The target was the carboxypeptidase inhibitor from Papilionoidea.

Target sequence: MKTVFIICIFVYVVCGNEEDFRTIDSIIQEEPCASQGGICTVAADCPKGHLAEKPDLCPKQRKHGVECCHGQSLKELRCQKRGGACIKLNDFCNIQLIFEAEDCPSGRKCCMLV

Starting minibinder: SEDWIIERLEHRLRSLRFYIKSGKLDFARELYGRLKIVIESLMRHRDKFSKRFVRHLRQKRKTLRKLGRELRKAFREARRNQ

The predicted pose of the binder on its target:
Amino acid sequence: MKTVFIICIFVYVVCGNEEDFRTIDSIIQEEPCASQGGICTVAADCPKGHLAEKPDLCPKQRKHGVECCHGQSLKELRCQKRGGACIKLNDFCNIQLIFEAEDCPSGRKCCMLV
Amino acid sequence: SEDWIIERLEHRLRSLRFYIKSGKLDFARELYGRLKIVIESLMRHRDKFSKRFVRHLRQKRKTLRKLGRELRKAFREARRNQ
């Protein structure tokens, strides 16, 4: 019990982004939100002003603080999950589409595709 | 994959429509600009994609142009009502 508790604290401190990614990945995308172009997201992580105005677009998860977001979660730092691709450093990417993702391999950069 | 790109573009076009209808015109303008850059870049490299993908991409470009006209109209109406 104590050993498991210590390991969990250490993993959380070292890999904080990984817990956020697990939370994001645990959220089920629901059709009322998706059909309007949104993403079911922890409401506190949705950029200000980007929450959908219609009620209950993520109805199965509302009690867990999940709402429909037309922006991207402020916690999503993974390139493909955010709508980009990891491309070679020498490949052209419009400067307005470069995203500083945490997960592109060495020698690659994230270029937003959408 | 090509299907993922087209699906994502469709999703973002739905959000653009939401921002326009909701009167969130600054958000709409930002999203429109990003989608224009993305679609133009994909069209410049269309020889690297399947024929089916390019057909879908042209459809998304047409939709974006229609939404762009609606956005410009919405900005004109917002200024007239100031």
């Amino acid at each position: 019990m104590k050993t498991v508790f210590i390991i969990c604290i250490f993993v959380y401190v070292v890999c904080g982004n990984e817990e956020d990614f697990r939370t994001i990945d645990s959220i089920i995308q629901e059709e009322p939100c998706a059909s309007q172009g949104g993403i079911c997201t922890v409401a506190a992580d949705c950029p200000k002003g980007h929450l959908a105005e219609k009620p209950d677009l993520c109805p199965k998860q509302r009690k867990h603080g999940v709402e429909c977001c037309h922006g991207q979660s402020l916690k999503e730092l993974r390139c493909q999950k955010r709508g980009g691709a990891c491309i070679k450093l020498n490949d052209f990417c419009n400067i307005q589409l470069i995203f500083e993702a945490e997960d592109c391999p060495s020698g690659r950069k994230c270029c937003m595709l959408v | 994959s090509e299907d993922w790109i087209i699906e994502r573009l469709e999703h973002r076009l739905r959000s653009l429509r939401f921002y326009i209808k909701s009167g969130k015109l600054d958000f709409a303008r930002e999203l429109y600009g990003r989608l224009k850059i993305v679609i133009e870049s994909l069209m410049r490299h269309r020889d690297k994609f399947s024929k089916r993908f390019v057909r879908h991409l042209r459809q998304k470009r047409k939709t974006l142009r229609k939404l762009g006209r609606e956005l410009r109209k919405a900005f004109r109406e917002a200024r007239r009502n100031q």

Every structure and binding outcome described here came from computation, not experiment.

## Step 1: position 45

The binder was modified by H to N at position 45, and its predicted affinity rose. Neither side chain, on helix 2, made steady contact with the target, so the effect was probably indirect. Binder R12 and L35 now met target V114, while binder I5 left target L113. This variant became the current lead.

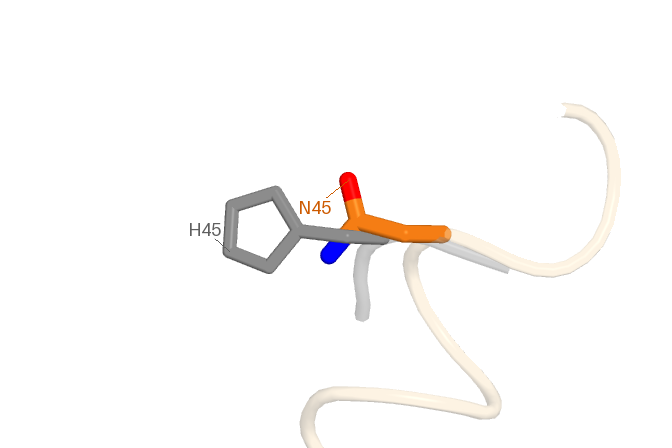
H to N at position 45, with the old side chain gray and the new one orange; target residues, blue in close-ups, are too distant to appear here. The close-ups each come from a single predicted structure, whose polar contacts are dashed; the description keeps to bonds found in a majority of the models.

## Step 2: position 15

S to M at position 15: predicted binding deteriorated sharply versus the current lead. The helix 1 serine had hydrogen-bonded to target H70 and the backbone of target G37. Methionine touched both but bonded to neither, and binder R12 and R14 also lost their bonds to the target backbone. The site appeared to suit a small polar group, and serine stayed.

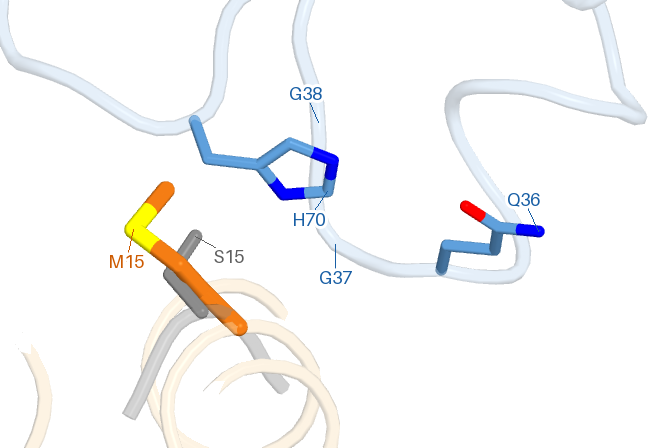
S to M at position 15, beside target Q36, G37, G38 and H70.

## Step 3: position 14

Once R to Y at position 14 was introduced, the design became a weaker binder in the prediction. On helix 1, arginine had lain against target Q36 and G37 and hydrogen-bonded to the backbone of target A34. Tyrosine kept only the Q36 contact, perhaps because its rigid ring could not direct a donor toward that backbone. Arginine was retained.

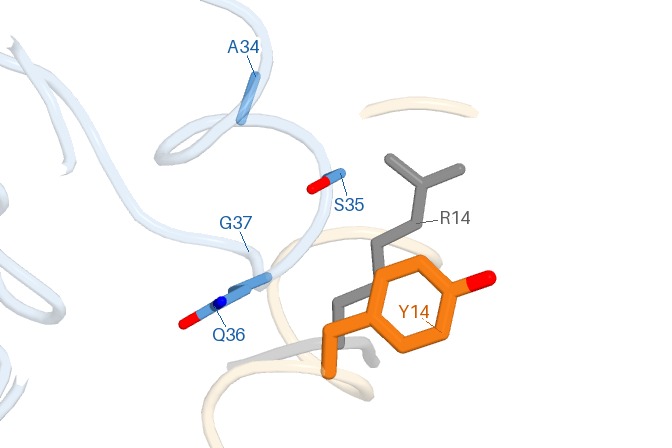
R to Y at position 14, beside target A34, S35, Q36 and G37.

## Step 4: positions 18 and 34

The binder received F to V at position 18 and R to M at position 34, and its predicted affinity fell steeply. On helix 1, the phenylalanine had covered target A52 and H70, whereas the smaller valine met target Q36. On helix 2, position 34 traded target L97 for V114. The whole binder shifted on the target, and neither substitution could be blamed alone. Both were dropped.

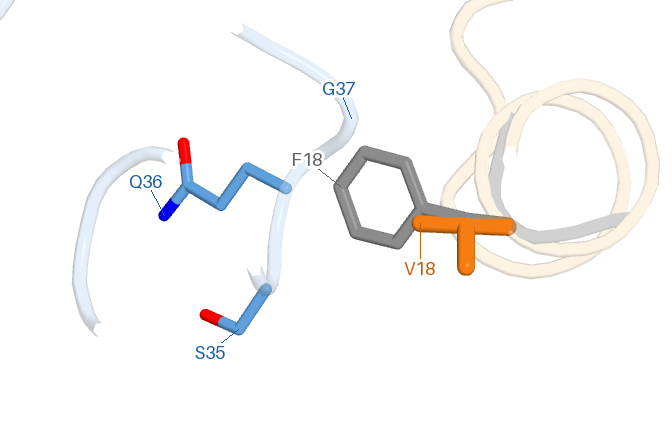
F to V at position 18, with the old binder laid onto the new pose, beside target S35, Q36 and G37.

## Step 5: position 34

R to E at position 34: computed binding was far worse than in the current lead. Arginine had rested against target L97, which glutamate only grazed, and binder L35 lost contact with target V114. A carboxylate was plausibly a poor match for this largely nonpolar patch. The substitution was discarded.

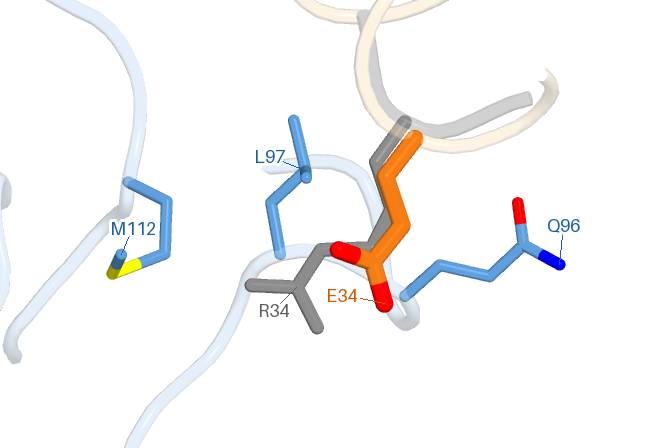
R to E at position 34, near target Q96, L97 and M112.

## Step 6: positions 8 and 11

Once R to E at position 8 and H to Q at position 11 were introduced on helix 1, predicted binding was neither tighter nor weaker. Glutamate stayed against target V114 but lost arginine's hydrogen bond to the backbone of target R82. Glutamine moved histidine's backbone bond from target G37 to G38, and binder R34 gained a bond to the backbone of target V114. Gains and losses may have cancelled, and the current lead was unchanged.

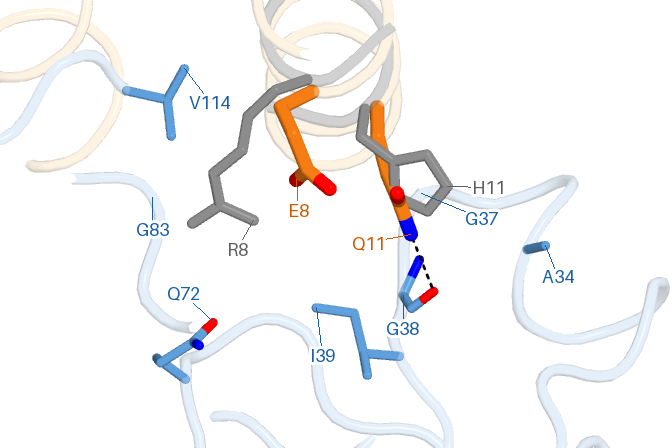
R to E at position 8 and H to Q at position 11, near target G37, G38, G83 and V114.

## Step 7: position 27

The binder was altered by F to Y at position 27, and its modelled affinity fell. Both rings, on helix 2, lay against target G49 and H50, so the local contacts did not explain the decline. Farther away, binder R14 lost its bond to the backbone of target A34, which may have contributed. Phenylalanine was kept.

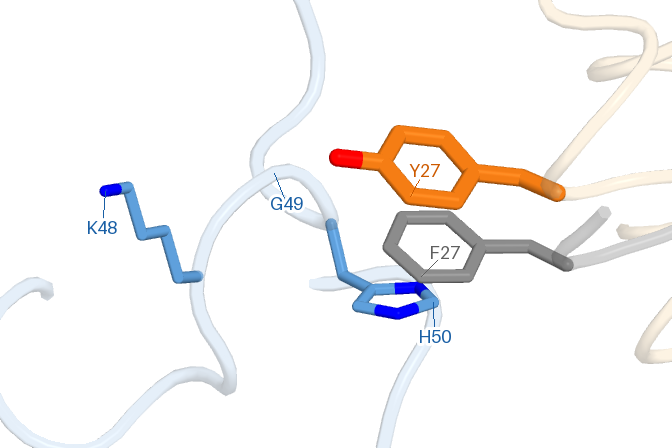
F to Y at position 27, beside target K48, G49 and H50.

## Step 8: position 12

R to D at position 12: predicted binding deteriorated greatly. From helix 1, arginine had hydrogen-bonded to the backbone of target H70 and leaned on target V114. Aspartate lost the bond and scarcely reached V114, while binder F18 parted from target A52. Shorter reach and reversed charge could both have mattered, and arginine stayed.

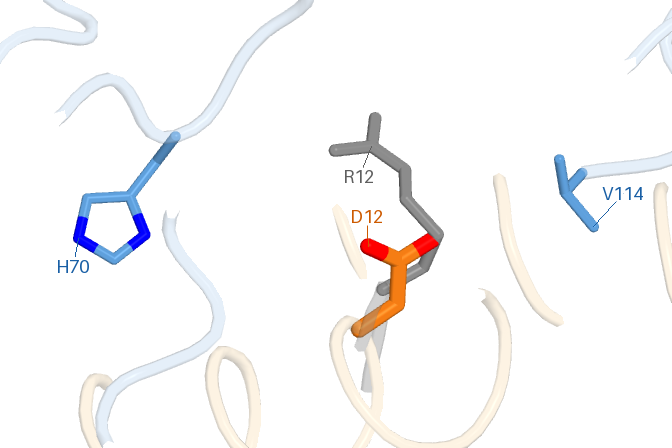
R to D at position 12, near target H70 and V114.

## Step 9: positions 19 and 34

Once Y to F at position 19 and R to M at position 34 were introduced, the design was predicted to bind much more weakly. The helix 1 tyrosine had hydrogen-bonded to target H50 and the backbone of target H70. Lacking the hydroxyl, phenylalanine merely rested against H70. Methionine again exchanged target L97 for V114. Their effects could not be separated, and neither was carried forward.

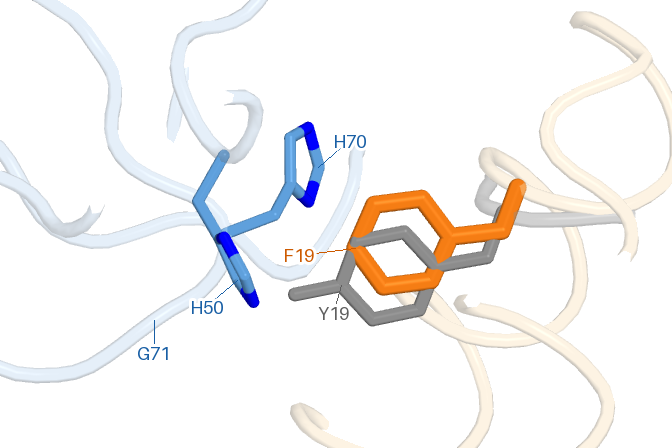
Y to F at position 19, beside target H50, H70 and G71.

## Step 10: position 14

The binder was modified by R to S at position 14, and its computed affinity dropped. Serine lost the bond to the backbone of target A34 and only brushed target Q36 and G37. Although it can donate a hydrogen bond, it was probably too short to span this gap. The current lead stood.

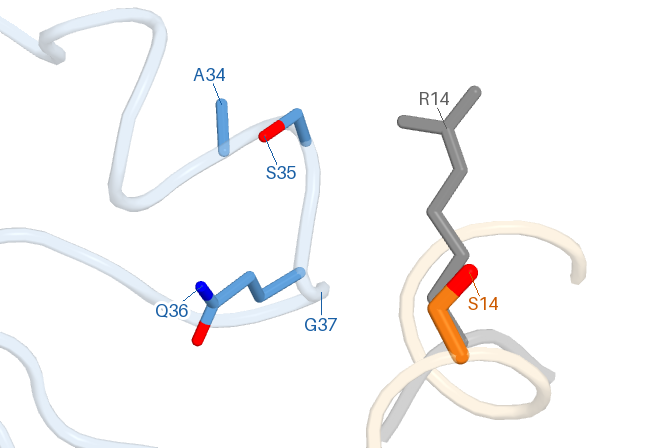
R to S at position 14, near target A34, S35, Q36 and G37.

## Step 11: position 15

S to Q at position 15: modelled binding fell far below that of the current lead. Glutamine still formed hydrogen bonds, to the backbones of target G37 and H70. However, binder R12 lost its hold on target H70 and V114, and binder F18 left target A52. Together with the methionine result, this suggested that a longer side chain disturbed its neighbours whether polar or not. Serine was retained.

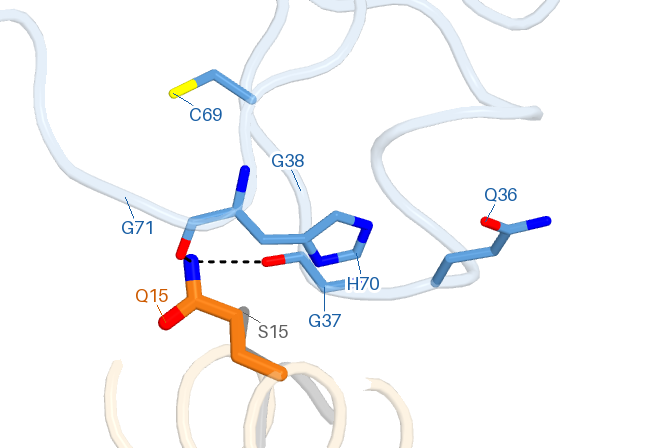
S to Q at position 15, among target G37, G38, C69 and H70.

## Step 12: position 12

Once R to I at position 12 was introduced, the design became a far weaker binder in the model. Isoleucine preserved the contact with target V114 but could not bond to the backbone of target H70. Binder L9 also lost target V114, and binder I37 lost target Q96. Nonpolar contact alone apparently could not replace the long, charged arginine, which stayed.

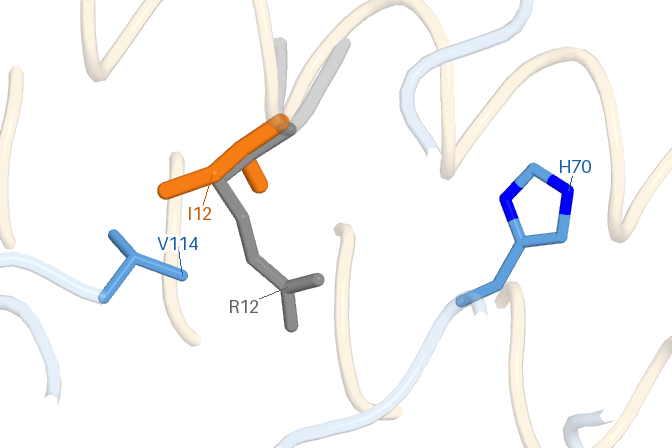
R to I at position 12, near target H70 and V114.

## Step 13: position 34

The binder received R to H at position 34, and its predicted affinity rose. Where arginine had leaned on target L97, histidine lay against target V114 and hydrogen-bonded to its backbone. A compact polar ring seemed to suit this end of the target chain. The gain came even though binder R8, H11 and R12 lost their bonds to the target backbone. H34 joined N45 in the current lead.

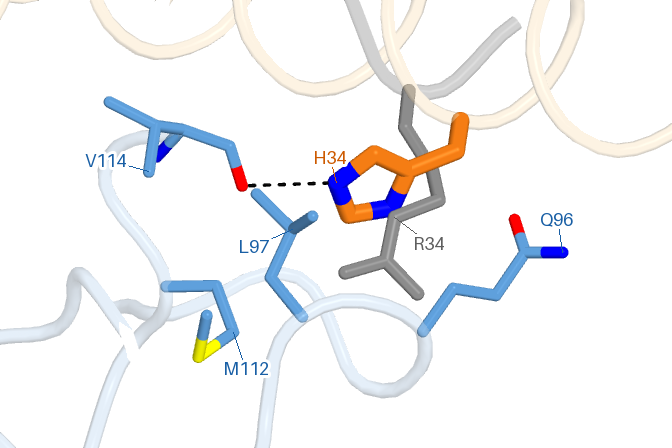
R to H at position 34, near target Q96, L97, M112 and V114.

## Step 14: positions 49 and 75

F to Y at position 49 and F to E at position 75: computed binding improved over the current lead. Neither phenylalanine had steadily touched the target. The new loop tyrosine just grazed target L113, and the glutamate on helix 3 found no lasting partner, although binder W4 gained contact with L113. These small changes neither fully explained the gain nor assigned it to one substitution. Both were carried forward.

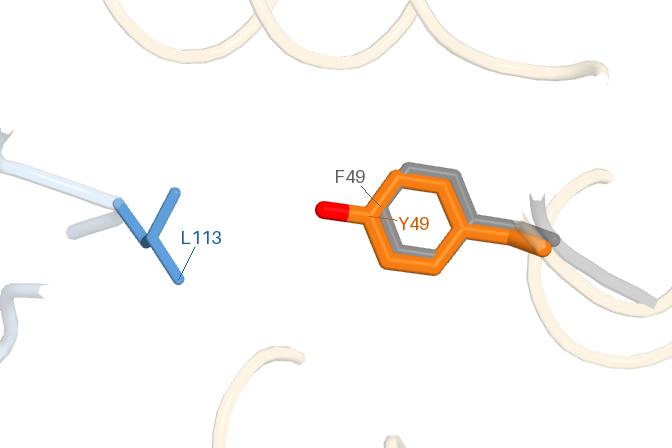
F to Y at position 49, near target L113.

## Step 15: position 19

Once Y to E at position 19 was introduced, the design was predicted to bind about as tightly as before. Glutamate gave up tyrosine's hydrogen bonds to target H50 and H70 and hardly reached either residue. New contacts of binder S15 with target G37 and binder F18 with target Q36 may have compensated. Tyrosine stayed, but its bonds appeared dispensable in this setting.

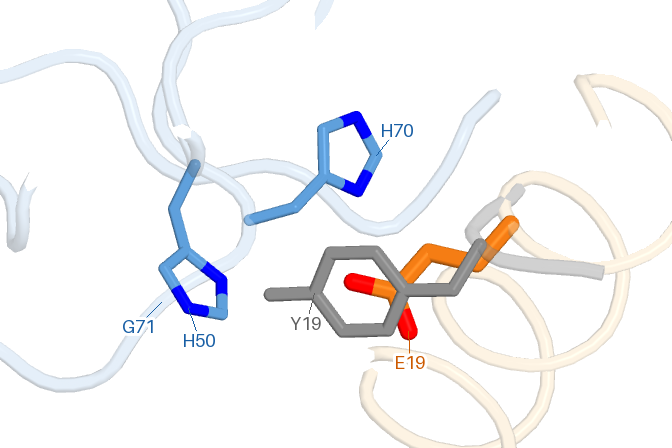
Y to E at position 19, beside target H50, H70 and G71.

## Step 16: positions 34 and 37

The binder was altered by H to P at position 34 and I to Y at position 37, and its modelled affinity fell sharply. Proline lost the bond to the backbone of target V114. Tyrosine touched only target L97, whereas isoleucine had also met target N94 and Q96. Proline may have distorted helix 2, or the larger ring may have fitted poorly; the pair did not distinguish these causes. Both were dropped.

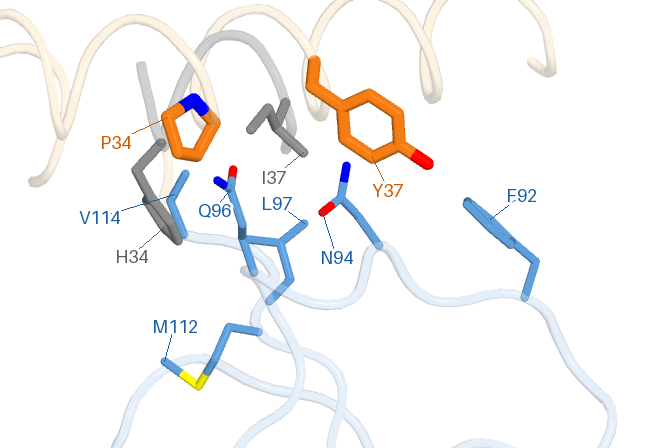
H to P at position 34 and I to Y at position 37, near target N94, Q96, L97 and V114.

## Step 17: position 4

W to L at position 4: predicted binding held steady versus the current lead. Near the start of helix 1, tryptophan had lain against target G83 and L113. Leucine made no lasting contact, while binder R12 gained one with target Q72. The large ring appeared to contribute little overall, but the substitution was not adopted.

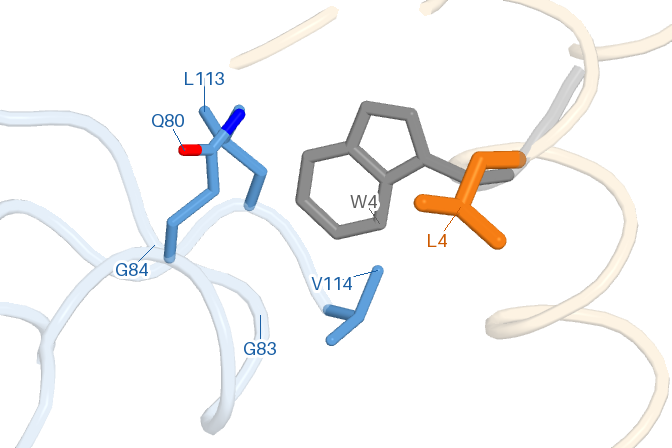
W to L at position 4, near target Q80, G83, G84 and L113.

## Step 18: positions 24 and 27

Once K to Y at position 24 and F to V at position 27 were introduced, expected binding became far weaker. The loop lysine had hydrogen-bonded to the backbone of target G49, and the phenylalanine had covered target G49 and H50. The variant could not be placed reliably on the target, so its contacts and each substitution's share of the loss remained unknown. Neither was kept.

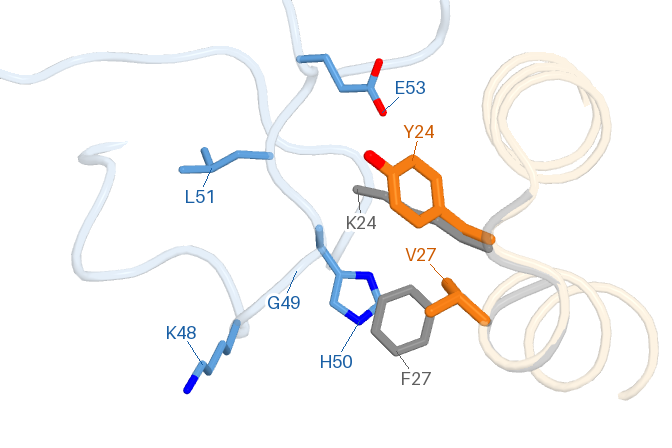
K to Y at position 24 and F to V at position 27, with the variant laid onto the earlier design's pose, near target G49, H50 and E53.

## Step 19: position 14

The binder was modified by R to E at position 14, and its predicted affinity fell. Glutamate kept the contacts with target Q36 and G37, but its carboxylate could not donate a hydrogen bond to the backbone of target A34. Tyrosine and serine had lost the same bond, making it the likeliest common cause. Arginine was retained.

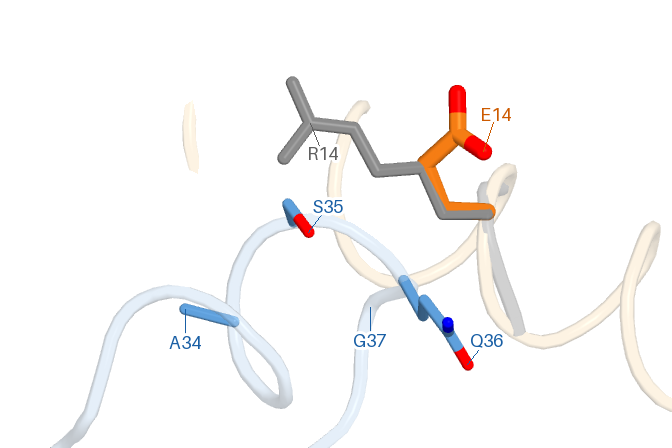
R to E at position 14, beside target A34, S35, Q36 and G37.

## The resulting design

The best design came from step 14: SEDWIIERLEHRLRSLRFYIKSGKLDFARELYGHLKIVIESLMRNRDKYSKRFVRHLRQKRKTLRKLGRELRKAEREARRNQ

It carried H to N at position 45, R to H at position 34, F to Y at position 49 and F to E at position 75. Its interface was modelled with confidence, and its predicted binding was far better than at the start.

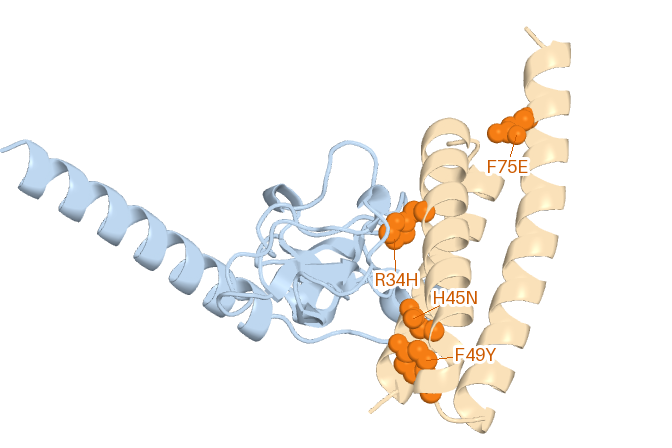
The final complex, with the target pale blue, the binder pale orange and the side chains that differ from the start as orange spheres.

On binder helix 1, the predictions favored polar side chains of the appropriate length: a small serine at position 15, next to target G37 and H70, and a long arginine at position 14, reaching the backbone of target A34. They also strongly favored arginine over aspartate or isoleucine at position 12, although it had no steady target contact in the final model.

On helix 2, they favored histidine at position 34, bonded to the backbone of target V114, and phenylalanine over tyrosine at position 27, against target G49 and H50. Nonpolar binder F18, I37 and V38 and the backbone-bonding K24 also lined the interface, but none was tested alone. Positions 4 and 19, and positions 8 and 11 as a pair, tolerated some change, and substitutions outside the main contact surface brought predicted gains.

The changes to avoid, by these predictions, were longer side chains at position 15, loss of the long hydrogen-bond donors at positions 12 and 14, a ring hydroxyl at position 27 and an acidic residue at position 34.